# A minibinder on the loops of a bacterial DUF427 protein

The binder covered a surface of a bacterial DUF427 domain-containing protein made mostly of loops, where arginine and lysine side chains lay alongside exposed leucine, tyrosine and proline. All structures and binding effects described here were computed, and however reasonable they seem, none was measured.

Target sequence: MTASAPGDPHAEERARLRALPRARPDHIVVPEPGQVSVWDFPRPPRVEPVPLRVRVELGGQTIVDTTAALRVCETSSPPAYYVPPTDIVPGCLEPSERTSFCEWKGVAIYWTVLAGGRRAKDAAWSYRTPDPGYERIKDYVAFYPRRMGACWVGEHRVEPQPGLYYGGWITPELVGPFKGAPGSETW

Starting binder, 86 residues: RRSRRELFDEFLSFIRENGLDPEAAAMGFSPSAPSDDDDDDPDFDRAFRETLIEHARAAFEKLKARGAAAGLKLTPERFEAIVNAE

Initially, binder F29, F44, F48 and T51 gathered around target L164. Binder E54, H55 and A58, on helix 3, rested against target P182, while D37 and D41, in the binder's long loop, formed salt bridges with target K121 and R118. Each step was compared with its parent sequence, the best design up to that point.

## The long binder loop and its surroundings

The first step, S30->A/T51->I, left predicted binding about the same and was not retained. In the loop, alanine settled against target Y165, which serine had only grazed. On helix 3, isoleucine kept threonine's contact with target L164 and added G163.

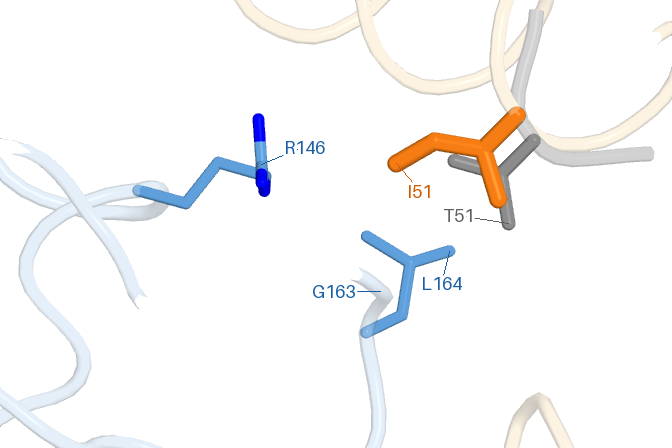
T51->I near target R146, G163 and L164, with the old side chain gray, the new one orange and target residues blue. In every panel, a dashed line is a polar contact in that particular model; the description keeps to bonds found in a majority of the models.

With P31->D, the binder was predicted to bind more weakly. The loop proline had brushed target R98 and D122, whereas aspartate lay against Y165. Binder D41 gained a salt bridge to target R147, but binder F44 lost target R146, suggesting that proline had helped to position the loop.

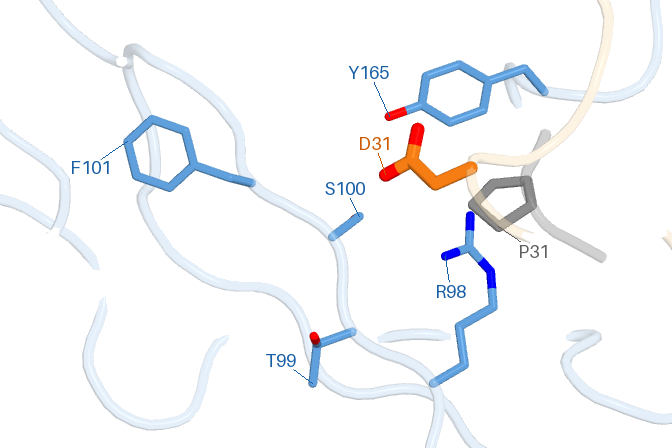
P31->D near target R98, F101 and Y165, with the old binder overlaid on the new pose.

F29->L/P31->Y was predicted to bind worse. Phenylalanine had packed against target L164, but leucine only skimmed L164 and Y165, and the new tyrosine met L164 instead. Losing either the aromatic ring at 29 or the rigid proline could have been responsible.

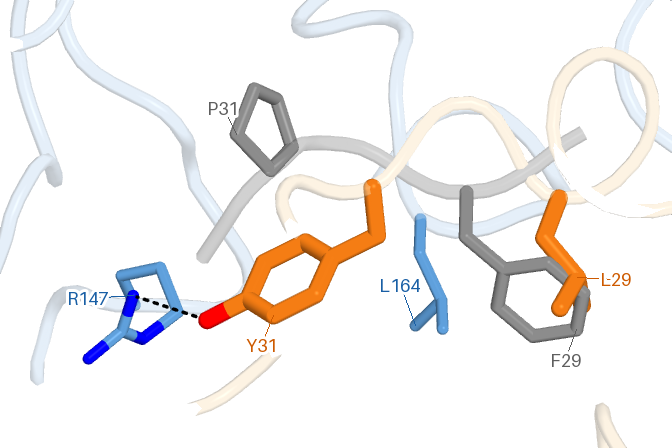
F29->L/P31->Y near target R147 and L164, with the old binder overlaid on the new pose.

D40->A/D41->M gave a design predicted to bind far worse. Both loop aspartates had been near target R118, D41 in a salt bridge, and without them the binder could not be placed reliably. Negative charge probably mattered opposite this basic surface, although the two edits were not separated.

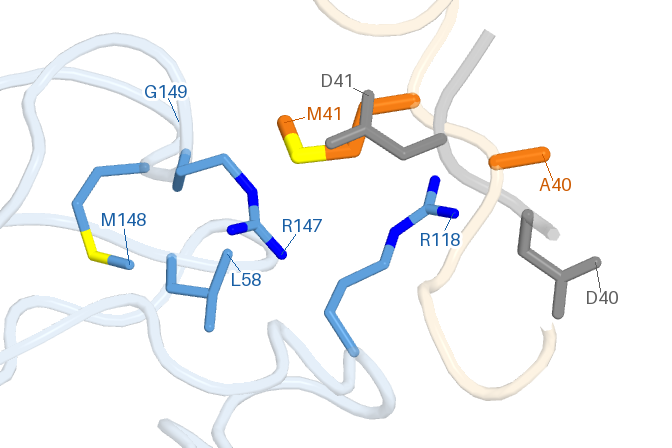
D40->A/D41->M with target R118, R147 and M148.

Weaker binding was predicted for S30->K/S35->P. Lysine made closer contact with target Y165 than serine had, but brought a positive charge near target R98, a likely source of repulsion. Proline gave up a faint contact with target K121. The acidic residues also changed partners, with binder D36 replacing D37 in the bridge to K121. The starting design remained the parent sequence.

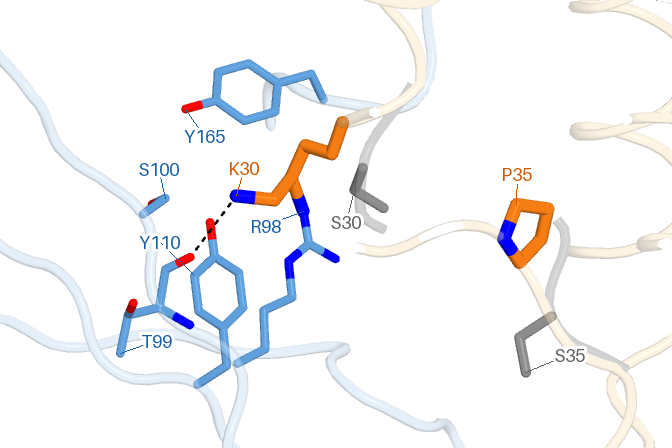
S30->K/S35->P near target R98, Y110 and Y165, with the old binder overlaid on the new pose.

## The target loop around P182

P34->I/H55->W was predicted to bind more tightly and became the parent sequence. Loop position 34 made no stable target contact before or after. On helix 3, histidine had covered only target P182, whereas tryptophan spread across A181, P182 and E185. A broad aromatic face suits a proline ring, which offered a plausible explanation without excluding a contribution from I34.

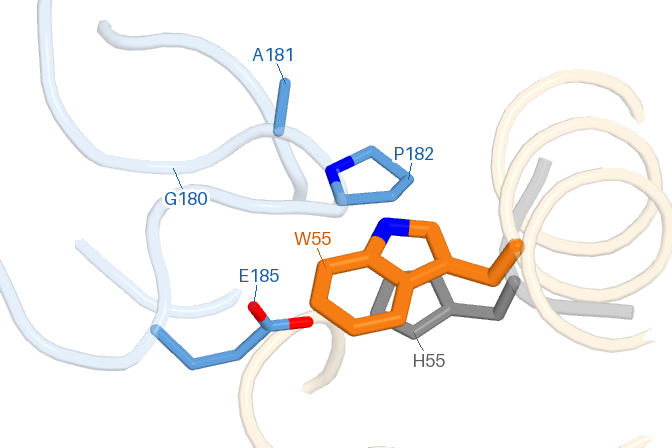
H55->W beside target G180, A181, P182 and E185.

The next step, E23->M/W55->H, was predicted to bind more weakly. Position 23, on helix 2, had no lasting contact with either side chain. Histidine again reached only target P182, and the backbone hydrogen bond between binder G28 and target Y165 disappeared. This was consistent with a role for the larger ring, though a second edit was again present.

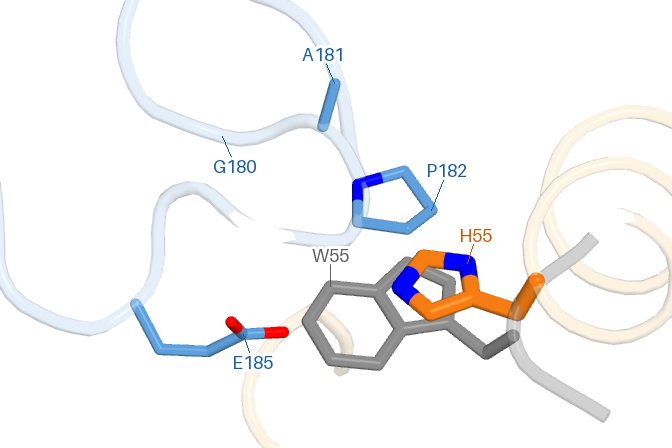
W55->H beside target G180, A181, P182 and E185.

## The basic patch

D37->E made no appreciable difference to predicted binding. In this parent sequence, the loop aspartate only grazed target R119 and K121. The longer glutamate formed a salt bridge with K121 and a backbone hydrogen bond to R119, but these brought no evident benefit.

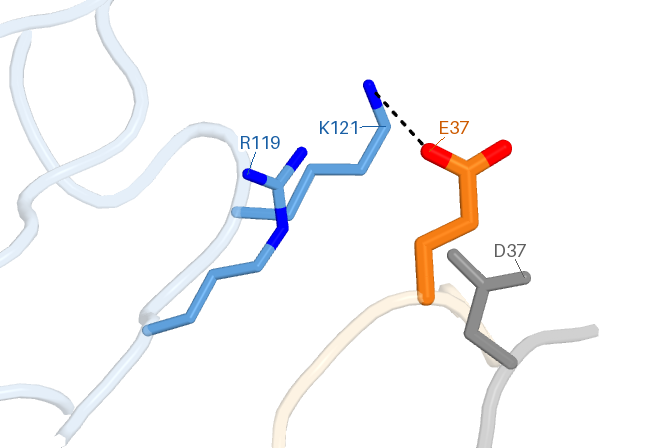
D37->E beside target R119 and K121.

The D37->Q variant was predicted to bind about as well as the parent sequence. Neutral glutamine held no steady contact with the target. Charge here therefore seemed dispensable, perhaps because water competes well with exposed salt bridges.

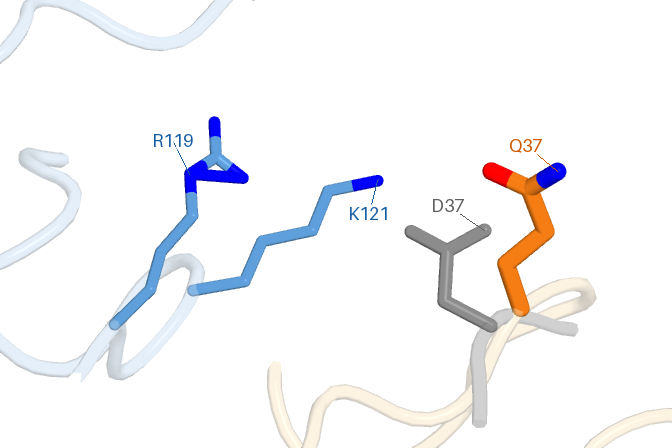
D37->Q beside target R119 and K121.

Predicted binding was essentially unchanged by F44->K. On helix 3, a ring lying against target R146 and R147 gave way to a positive charge near R147. Binder G28 lost its bond to target Y165, and binder F48 its contact with target L164. A new salt bridge from binder D39 to R147 may have compensated. None of these three edits was kept.

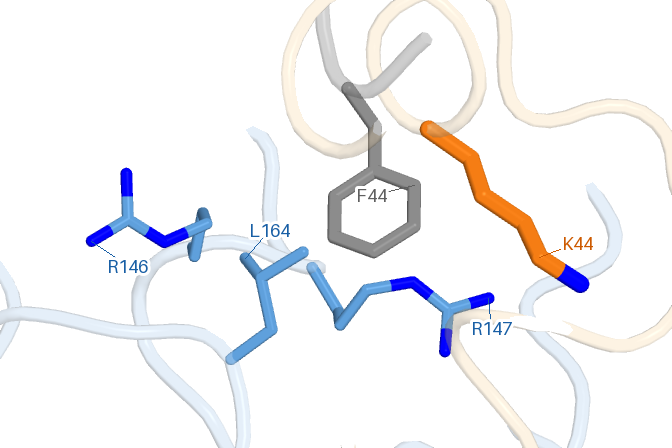
F44->K beside target R146, R147 and L164.

## The binder helices and their connecting loop

A24->E/A58->M was predicted to bind worse. On helix 2, alanine had lightly touched target E185, while glutamate made no stable contact, possibly because the two acids repelled each other. On helix 3, methionine still met target P182, but its bulk may have disturbed binder W55, which lost target A181. The bond from binder G28 to target Y165 was also lost.

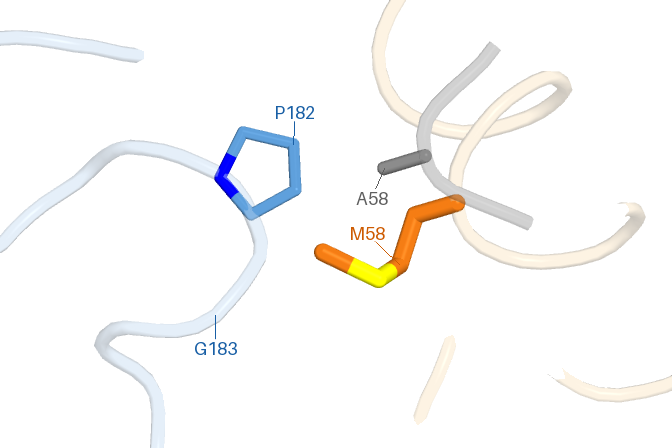
A58->M beside target P182 and G183.

With A47->W/W55->R, the design was predicted to bind far more weakly. No reliable pose emerged. Binder A47 had sat at the edge of target R146 and L164, where tryptophan might not fit, and arginine removed the aromatic cover over target P182. Either helix 3 edit could have caused the loss.

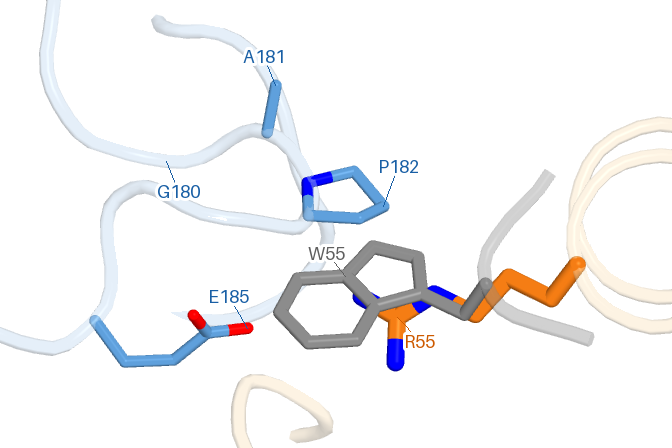
W55->R with target G180, A181, P182 and E185.

For G28->L, the prediction was weaker binding. This helix 2 glycine had formed backbone hydrogen bonds with target L164 and Y165. Leucine made only glancing contacts, and neighbouring binder M27 came away from target E185. Having no side chain probably allowed glycine to bring the backbones together.

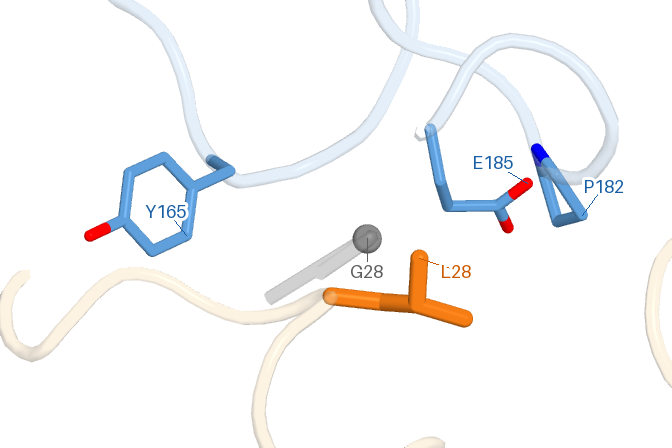
G28->L beside target Y165, P182 and E185.

F48->V was predicted to bind much as the parent sequence did, and was not adopted. Valine preserved the helix 3 contact with target L164, although binder G28 lost its bond to target Y165. A smaller hydrophobic side chain apparently sufficed.

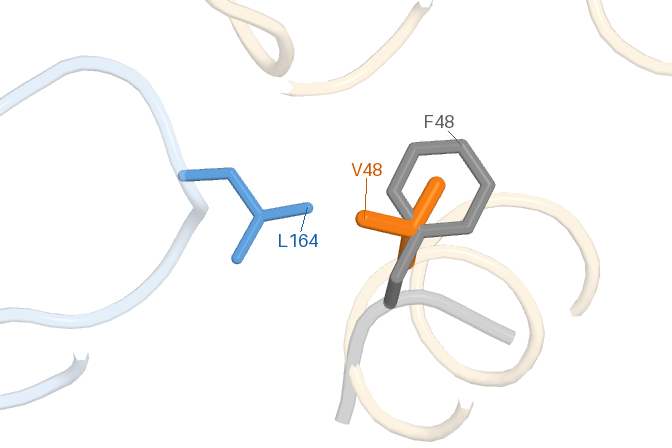
F48->V beside target L164.

T51->I, now made alone, was predicted to bind better and was carried forward. Threonine had touched target L164, and isoleucine reached G163 as well. Replacing a hydroxyl with hydrocarbon plausibly suited this nonpolar spot. The same contacts had brought no gain in the first step, so the benefit seemed to depend on the surrounding sequence.

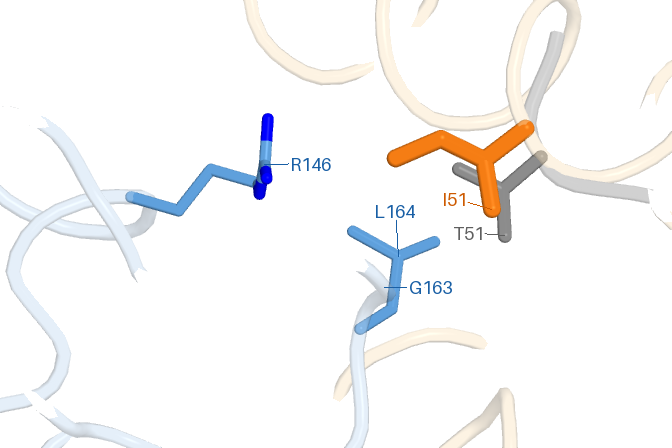
T51->I beside target R146, G163 and L164.

S30->A/A56->F was predicted to bind more tightly, and both edits entered the parent sequence. In the loop, alanine kept the backbone hydrogen bond to target L164 but lost serine's additional bond to that residue and its contact with target Y165. Position 56, on helix 3, had no steady target contact in either form. Binder D41 gained packing against target R118, but the contacts did not clearly explain the improvement.

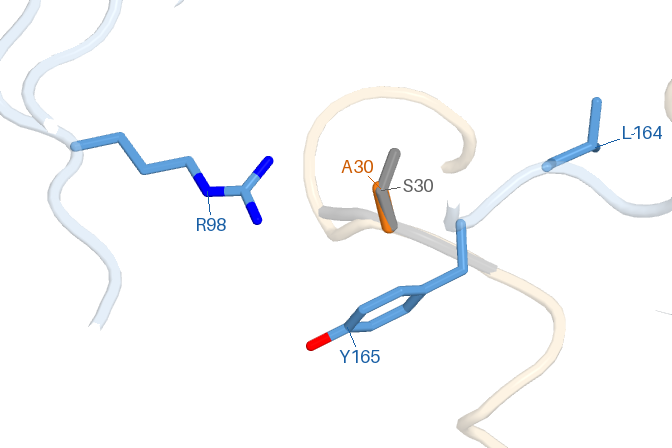
S30->A beside target R98, L164 and Y165.

A33->P/D37->F was predicted to bind far worse. Alanine had rested on target L164 and aspartate had bridged to target K121, and neither replacement held a contact. Binder A30, S32 and D38 lost interactions too. Since glutamine had been tolerated at 37, lost charge alone seemed an unlikely cause. Proline's backbone constraint or phenylalanine's hydrophobic bulk may have rearranged the loop.

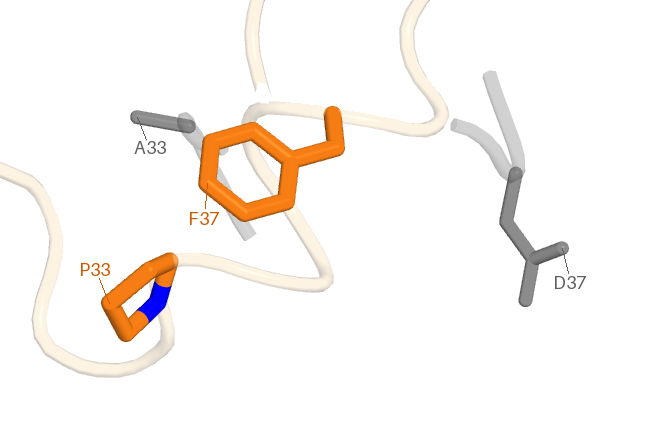
A33->P/D37->F, with the old binder overlaid on the new pose.

## The interface as a whole

The best design carried S30->A/P34->I/T51->I/H55->W/A56->F. It was predicted to bind far better than the starting binder, with a confidently modelled interface.

Final sequence: RRSRRELFDEFLSFIRENGLDPEAAAMGFAPSAISDDDDDDPDFDRAFREILIEWFRAAFEKLKARGAAAGLKLTPERFEAIVNAE

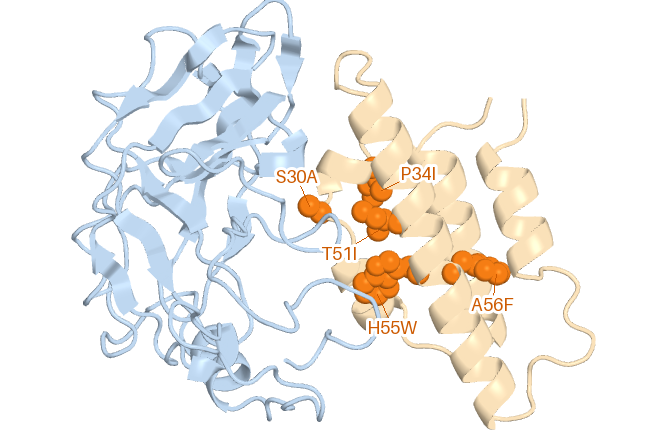
The final complex, with the target pale blue, the binder pale orange and side chains that differ from the start as orange spheres.

The predictions favored a hydrophobic enclosure for target L164, built from binder F29, A33, F44, F48 and I51. Isoleucine at 51 was the only gain shown by a single edit, while 48 accepted valine and 44 even lysine. Beside this cluster, glycine at binder position 28 and a small residue at 30 suited backbone pairing with target L164 and Y165. Over target P182, the favored designs placed a large aromatic at binder position 55 and alanine at 58. Opposite target R118, K121 and R147 they kept an acidic binder stretch from 38 to 41, with more freedom at 37.

In the binder, the predictions argued against bulk at 28 and against replacing P31. Less certainly, because the edits came in pairs, they disfavored lysine at 30, proline at 33, large residues at 47 or 58, arginine at 55, and removal of the acids at 40 and 41.